Design review of a minibinder against a DinB-like protein from Cytophagales

The site on this DinB-like domain-containing protein from Cytophagales poses a problem of mixed chemistry. Its helices, strands and loops present methionines, leucines and aromatic rings among lysines and glutamines, so a binder has to cover nonpolar surface while leaving the polar groups with partners or access to water.

Target sequence: MKNSLIKQFDLTLDIRNNVLKSLEQEDILFKIPESFNNHILWNAGHLMATHQMLLYSFSGSKERLDADFIKKYAKGTIPEEGVNQNDLVYVKENLIASVNQAKQDYESGYFGAYKSLTTSFGTTLASVEDAVQYIVLHEAMHYGQIKMLEKLLI

Starting binder sequence: SSSSEAKEIAKRLLSLLEKVEKSGGSASKEDRKEIKRILDEVEEIEDELSPAELFFLYSMAVAFQVLASSGVYPEVLREFARRLRKFL

Backbone model:
């Protein structure tokens, strides 16, 4: 039934709204604390990149966000040096919109056959539904990382 | 390896997560207060934690706090538990 999956999309939206609030502190978004490897803006971009990959790329469907953006913030990347105001604007414009688009795409049957993958934690994702559930955890974890980065930088 | 302080916090998080799972994924008012007490403790002892320990434990506690306020899907709770057990 789609009702429980709609709740998972709504949880992701709630997390994304909290991330948007964190992006209001623009003076710290591109700062990397000593002994850490990324910053707040990278984590927000990484939410968007992973969401696109897990729902669209692994379902054989065309991503809705720019391919260059997705590649730049994908798992295993590191932040570009310096401030990227264009990426900040892109993240603010698409953080909520991309989740709403994915919800519409799910309801309209846009997603194709899912190419199973095993996450780095040993969890197997075999369907778009599996990916939607895993995304909720991934988003909450990265939101927690954003909150920790805020604490270290404020 | 993890410090004894970090492991104690992870055990508290895991115990609370298992309690919430037994309650069908709904955190009580008391459970949400306990999550906040754990967050406060992580902040109080942050100088005793490595950067990696701090980042993991704070992230897990904040994630749990956010999800517990909205009700938590069982598969998400099981993945949380897996990550905490791996840390221990």
């Amino acid at each position: 039934m789609k009702n429980s999956l709609i709740k998972q999309f709504d949880l992701t939206l709630d997390i994304r709204n909290n991330v948007l609030k964190s992006l209001e502190q623009e003076d710290i978004l591109f700062k990397i604390p000593e002994s850490f490897n990324n910053h707040i803006l990278w984590n927000a971009g990484h939410l968007m990149a992973t969401h696109q990959m897990l729902l669209y790329s692994f379902s054989g469907s065309k991503e809705r966000l720019d391919a260059d953006f997705i590649k730049k913030y994908a798992k295993g990347t590191i932040p570009e040096e310096g401030v990227n105001q264009n990426d900040l604007v892109y993240v603010k414009e698409n953080l909520i919109a991309s989740v709403n688009q994915a919800k519409q795409d799910y309801e309209s049957g846009y997603f194709g056959a899912y190419k199973s993958l095993t996450t780095s934690f040993g969890t197997t994702l075999a369907s778009v539904e599996d990916a939607v559930q895993y995304i909720v955890l991934h988003e909450a974890m990265h939101y927690g990382q954003i909150k920790m980065l805020e604490k270290l930088l404020i | 390896s993890s410090s004894s302080e970090a492991k104690e916090i992870a055990k508290r998080l895991l115990s609370l997560l298992e309690k919430v799972e037994k309650s069908g994924g709904s955190a009580s008012k008391e459970d949400r207060k306990e999550i906040k007490r754990i967050l406060d403790e992580v902040e109080e002892i942050e100088d005793e934690l490595s950067p990696a320990e701090l980042f993991f434990l704070y992230s897990m506690a904040v994630a749990f706090q956010v999800l517990a306020s909205s009700g938590v899907y069982p598969e998400v709770l099981r993945e949380f538990a897996r990550r905490l057990r791996k840390f221990l």

The 88-residue binder met the target mainly through its third and fourth helices, helped by the loop between them and two glutamates on helix 2. All structures and effects described here came from computation, not from experiment. Each variant was made from the running best and compared with it, and all mutations were in the binder.

1. A63M was predicted to impair binding severely. Ala63, in the middle of binder helix 3, had rested against the target's Ala140 and Met141, and with methionine there the complex could not be modelled reliably. Helices that meet alanine to alanine lie close together, so there was probably no room for a long side chain.

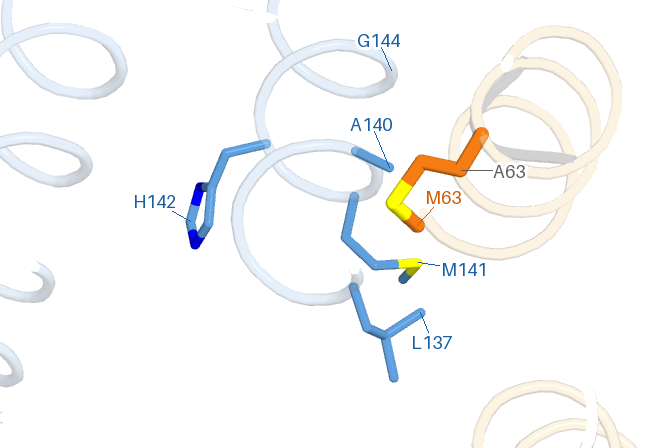
A63M overlaid on the earlier design's pose near target Ala140, Met141 and Gly144, with the old side chain in gray, the new one in orange and target residues in blue. These views use one predicted model apiece and draw its polar contacts as dashes; the description keeps to bonds found in a majority of the models.

2. S26K was predicted to be tolerated, leaving affinity about the same. Neither serine nor lysine at this binder loop position made a lasting contact with the target. Binder Lys86 picked up a contact with target Phe121, to no evident benefit, and the starting design remained the running best.

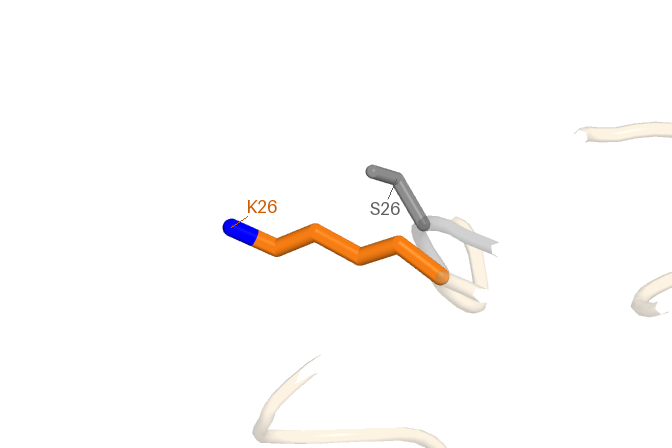
S26K, with no target residue near enough to be drawn.

3. Y58R/V66I/S70A was expected to reduce affinity sharply. On binder helix 3, Tyr58 had lain against the target's Lys147, Met148 and Lys151, and Val66 against target Tyr143, while the loop residue Ser70 only grazed target Lys7 and Leu11. The variant gave no dependable complex. An arginine between two lysines could have been repelled, but its effect could not be separated from those of the other mutations.

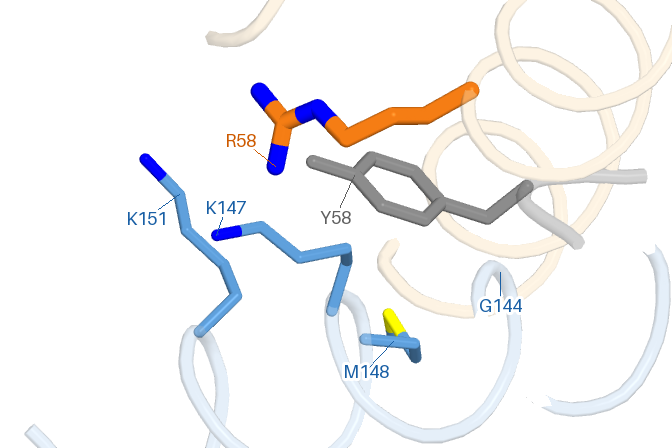
Y58R beside target Gly144, Lys147, Met148 and Lys151.

4. With L67A, predicted affinity fell. Leu67, late in binder helix 3, had touched target Ala140, whereas alanine kept no stable contact. Binder Tyr58 also lost target Lys151, although binder Ser59 gained target Met141. The leucine probably filled nonpolar space that a methyl group could not.

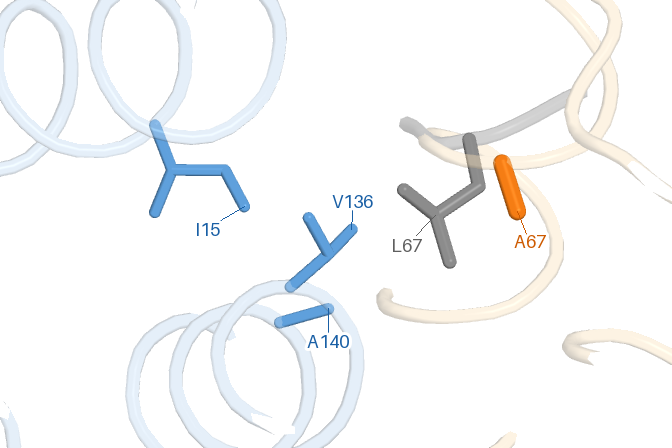
L67A with target Ile15, Val136 and Ala140.

5. S59N/Y73Q was predicted to be damaging. Ser59 on binder helix 3 had sat against target Gly144 and hydrogen-bonded to the backbone of target Gln145. Asparagine stayed against the glycine but bonded to the backbone of target Met141 instead. In the binder loop, Tyr73 had touched target Ser4 and Gln8, and glutamine kept only Gln8. Binder Glu43 and Pro51 lost their contacts with target Lys151 and Phe36, respectively. The larger asparagine may have shifted the helix, though either mutation could have been responsible.

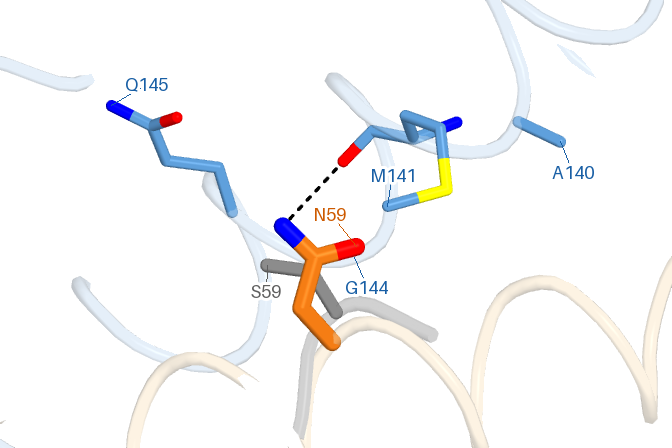
S59N near target Ala140, Met141, Gly144 and Gln145.

6. E43A/A63F/E75S was predicted to impair binding heavily. No credible pose emerged. The variant removed binder Glu43 on helix 2, which had touched target Lys151, and binder Glu75 on helix 4, which had touched target Gln133. It also placed a ring opposite target Ala140 and Met141. Crowding at binder position 63 would agree with variant 1, but the lost glutamates may have contributed.

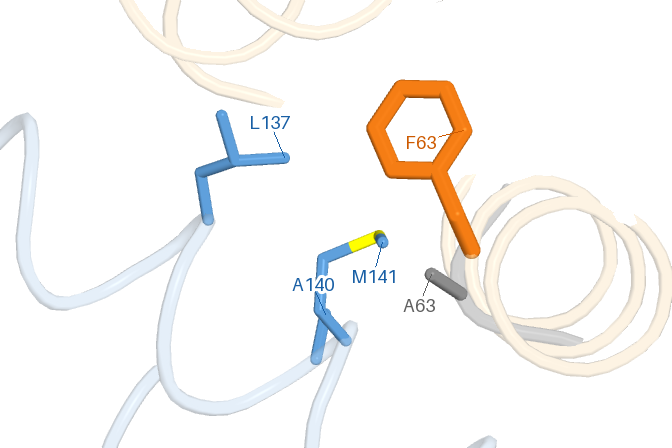
A63F overlaid on the earlier design's pose, with target Leu137, Ala140 and Met141.

7. R83H was predicted to improve binding. Arg83 on binder helix 4 had leaned on target Phe121 and Leu137 and hydrogen-bonded to target Tyr134. Histidine gave up the latter two, kept Phe121 and reached target Met141, while binder Lys86 also met Phe121. A compact, largely uncharged ring plausibly suited this nonpolar patch better than a long cation, even at the cost of a hydrogen bond. R83H was carried forward in the new running best.

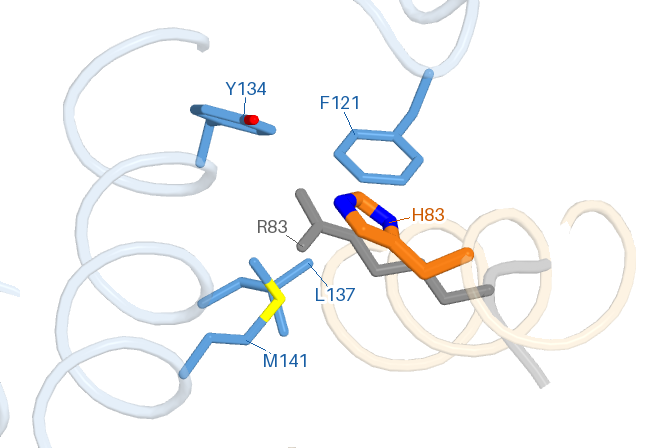
R83H among target Phe121, Tyr134, Leu137 and Met141.

8. Predicted affinity dropped with L54F/V72I. Phenylalanine at position 54 of binder helix 3 touched only target Met148, as leucine had. In the binder loop, Val72 had brushed target Leu11, but isoleucine found no lasting partner, and binder Ser70 lost its own contact with Leu11. The added bulk brought no new packing, and the pair was discarded.

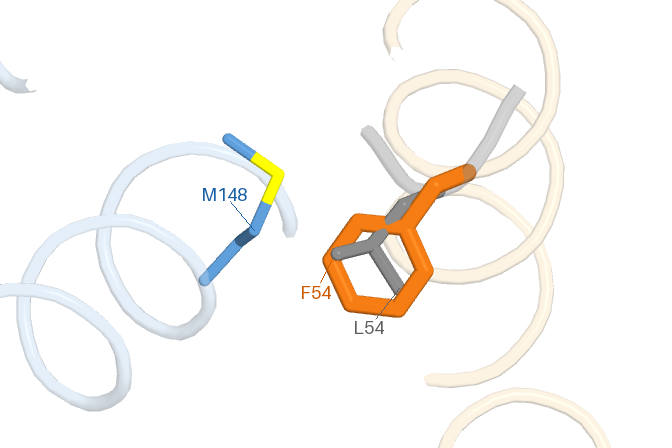
L54F next to target Met148.

9. F55N/Y73K was expected to enhance affinity. Phe55 on binder helix 3 had touched the target's Phe36, Gln145, Met148 and Leu149. Asparagine retained Phe36 and formed a hydrogen bond with Gln145, whose amide may have favored a polar neighbor. In the binder loop, Tyr73 had been hydrogen-bonded to target Ser4, whereas lysine lay against target Gln133. Binder Pro51 lost its contact with target Phe36. Neither mutation was tested alone, and both joined R83H in the running best.

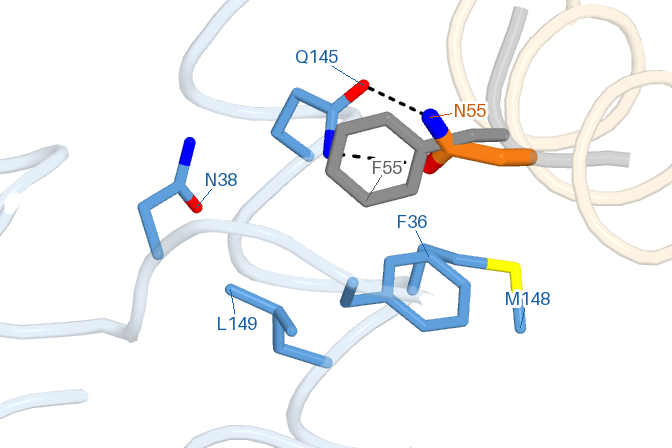
F55N with target Phe36, Gln145, Met148 and Leu149.

10. P51M/K73Q/F80W was predicted to impair binding. At the start of binder helix 3, methionine exchanged proline's contact with target Ser35 for target Phe36 and Leu152. Glutamine at binder position 73 only skimmed target Gln8 and Gln133, and tryptophan on helix 4 touched target Leu137 just as Phe80 had. Binder Met60 and Ala63 both lost target Met141, and binder Val76 lost target Gln133, suggesting that gains at the edge came with a looser center.

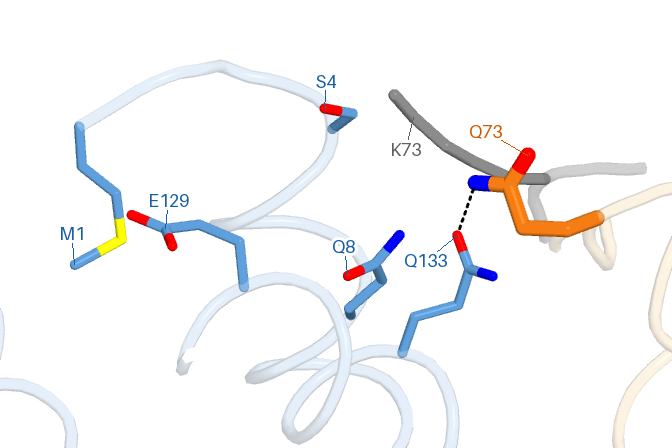
K73Q near target Ser4, Gln8, Glu129 and Gln133.

11. Predicted affinity fell steeply with V62L/A63M. Binder Val62 had fitted against the target's Tyr143, Gly144 and Lys147, next to Ala63 on target Ala140 and Met141. With both enlarged, the binder could not be placed with confidence. A63M alone had done as much in variant 1, so this said little about leucine at position 62.

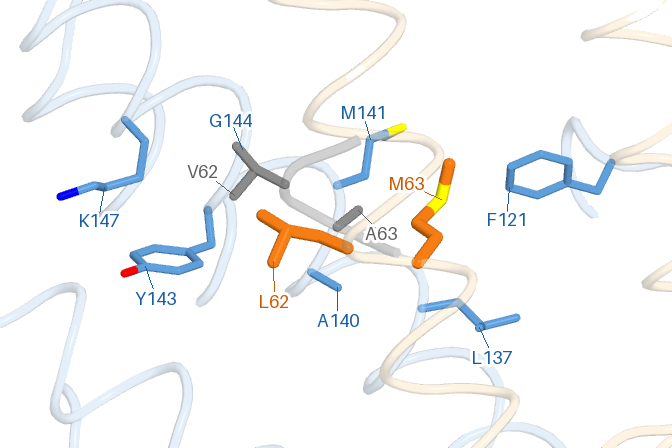
V62L and A63M with target Ala140, Met141, Tyr143, Gly144 and Lys147.

12. Y58D/E79Y was predicted to be highly damaging. Aspartate at binder position 58 kept target Met148 but lost Lys147 and Lys151, despite their opposite charge, perhaps because it lacked tyrosine's reach and broad face. On binder helix 4, replacing Glu79 with tyrosine removed a hydrogen bond to target Thr123 and traded target Leu137 for Gln133. The salt bridge from binder Glu46 to target Lys151 also disappeared, as did the hydrogen bond from binder Arg82 to target Thr123. Both ends of the interface lost polar contacts, and neither mutation could be singled out.

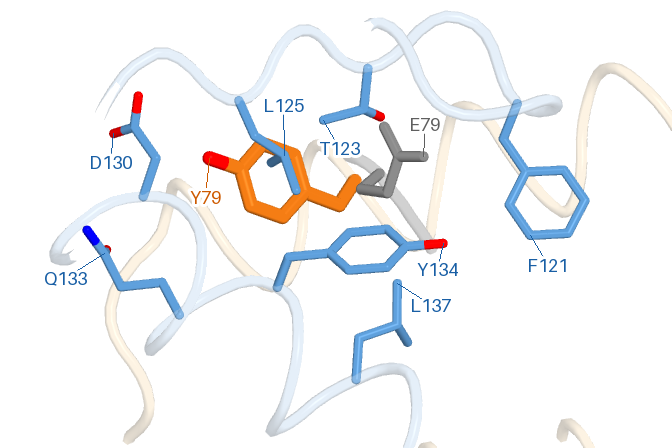
E79Y with target Thr123, Gln133, Tyr134 and Leu137.

13. A63M, now alone on the running best, was expected to reduce affinity drastically. Once again, replacing the alanine that faced target Ala140 and Met141 left no reliable complex. The mutations adopted elsewhere had apparently made no extra room here.

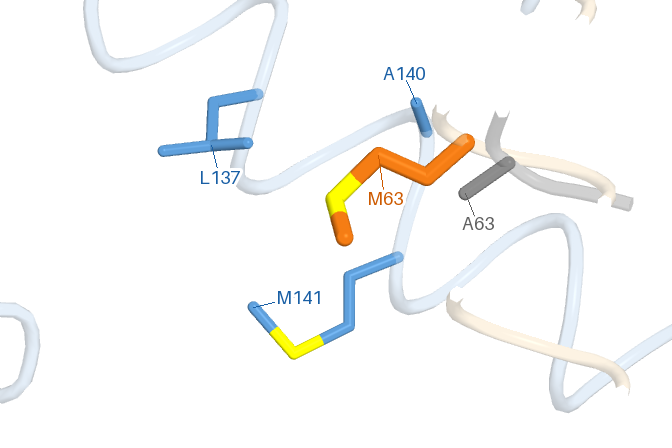
A63M facing target Leu137, Ala140 and Met141.

14. L67A/H83N was predicted to impair binding greatly. Alanine at binder position 67 touched target Leu137 in place of Ala140. Asparagine at binder position 83 lost target Met141 and scarcely reached Phe121, consistent with the histidine ring having supplied useful packing. Binder Tyr58 lost target Lys147, and binder Val66 moved from target Ile15 and Tyr143 to Ala140. L67A had been unfavorable by itself in an earlier background, so the asparagine's share remained uncertain.

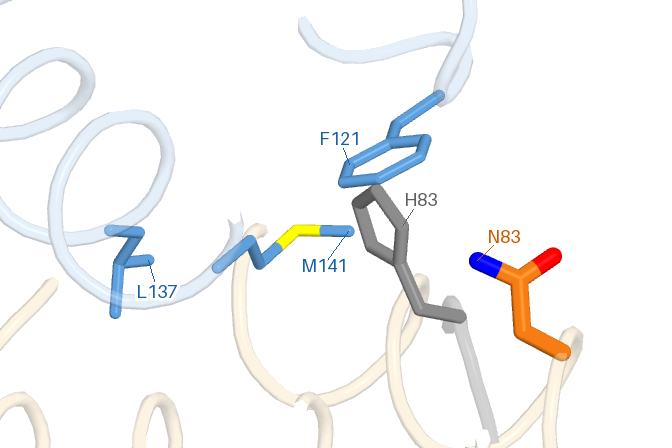
H83N near target Phe121, Leu137 and Met141.

15. A63G/S70E/E75D brought a large fall in predicted affinity. Glycine at binder position 63 lost target Met141 and barely met Ala140, and it may also have weakened the helix. Glutamate at binder position 70 kept serine's contact with target Leu11 and gained a backbone hydrogen bond with target Lys7, but brought its negative charge close to target Asp14. Binder position 75 was marginal to target Gln133 with either acid. Lost packing and charge repulsion were both plausible causes, and a few new contacts elsewhere did not compensate.

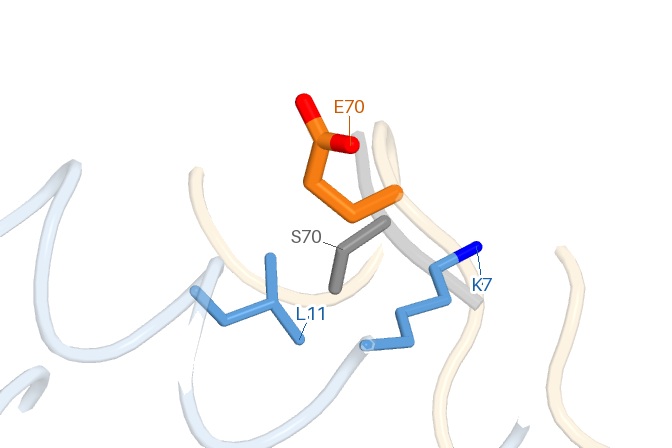
S70E beside target Lys7 and Leu11.

16. L67W was predicted to be severely damaging. Tryptophan lost leucine's contact with target Ala140 and only grazed Leu137. Further along the binder helix, Tyr58 lost target Lys147 and Lys151, and Ser59 shifted from target Gly144 to Met141. The large ring probably displaced the helix. Together with variant 4, this pointed to a space sized for a medium nonpolar side chain.

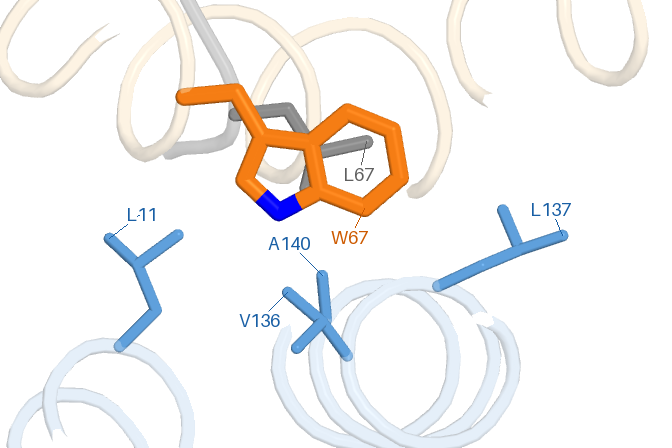
L67W with target Leu11, Val136, Leu137 and Ala140.

17. Predicted affinity rose with A52E/V72I/V76F. On binder helix 4, Val76 had touched target Gln133 and Leu137, whereas phenylalanine spread across the target's Thr123, Leu125, Asp130, Gln133 and Tyr134. Binder Ile72 settled on target Gln133 and Val136, where valine had made only glancing contacts. Glu52 on binder helix 3 hardly reached target Ser35, and alanine there had had no steady partner. Binder Glu43 gained a salt bridge with target Lys151, and binder Val66 gained target Leu11 and Ala140, while binder Pro51 and Ser70 lost contacts. The phenylalanine offered the most obvious explanation, but it was not isolated. V72I had found no partner in variant 8, so its fit seemed to depend on its surroundings. All three mutations were kept.

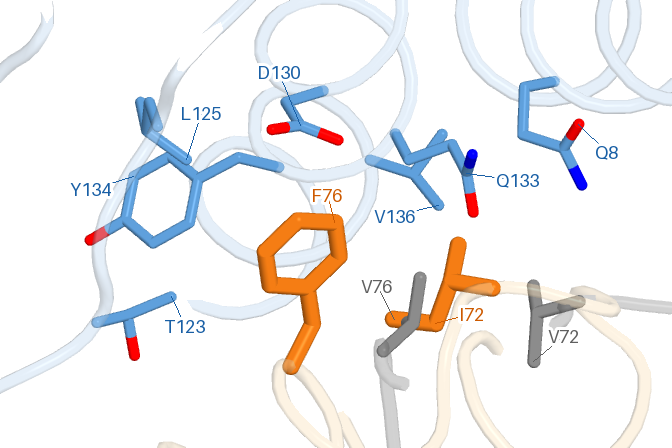
V76F and V72I with target Thr123, Leu125, Asp130, Gln133, Tyr134 and Val136.

Variant 17 was the best design overall. It carried A52E/F55N/V72I/Y73K/V76F/R83H, had a confidently modelled interface and was predicted to bind far better than the starting design.

Final binder sequence: SSSSEAKEIAKRLLSLLEKVEKSGGSASKEDRKEIKRILDEVEEIEDELSPEELNFLYSMAVAFQVLASSGIKPEFLREFARHLRKFL

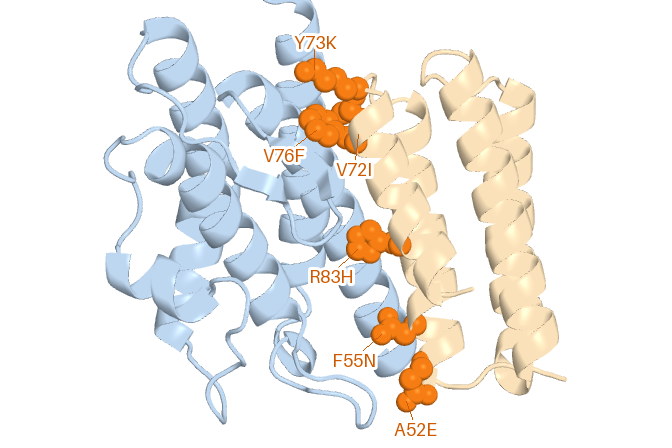
The final complex, with the target in pale blue, the binder in pale orange and the side chains that differ from the start as orange spheres.

The predictions favored a close fit between binder helix 3 and the target helix running from Ala140 to Lys151. Single mutations supported alanine at binder position 63 and leucine at 67, the latter finally resting on target Val136, Leu137 and Ala140. Binder Ser59 and Val62 lay against target Gly144, with Val66 covering nonpolar surface nearby. Further along, the favored arrangement had binder Tyr58 across target Lys147, Met148 and Lys151, binder Glu43 and Glu46 paired with Lys151, and binder Asn55 hydrogen-bonded to target Gln145.

On helix 4, the predictions favored rings against the target's nonpolar patches: binder His83 on Phe121 and Met141, binder Phe80 on Leu137 and Met141, and binder Phe76 between Leu125 and Tyr134. Binder Glu79 and Arg82 supplied hydrogen bonds to target Thr123. In the loop, binder Ile72 packed on target Val136 and binder Lys73 paired with target Asp130. Of these choices, only His83 was tested alone.

The predictions argued most clearly against bulk at binder position 63 and against a much smaller or larger residue at 67. With less certainty, because the mutations came in combinations, they also disfavored glycine at 63, a charged replacement for Tyr58, loss of Glu79 and an acid at 70 near target Asp14.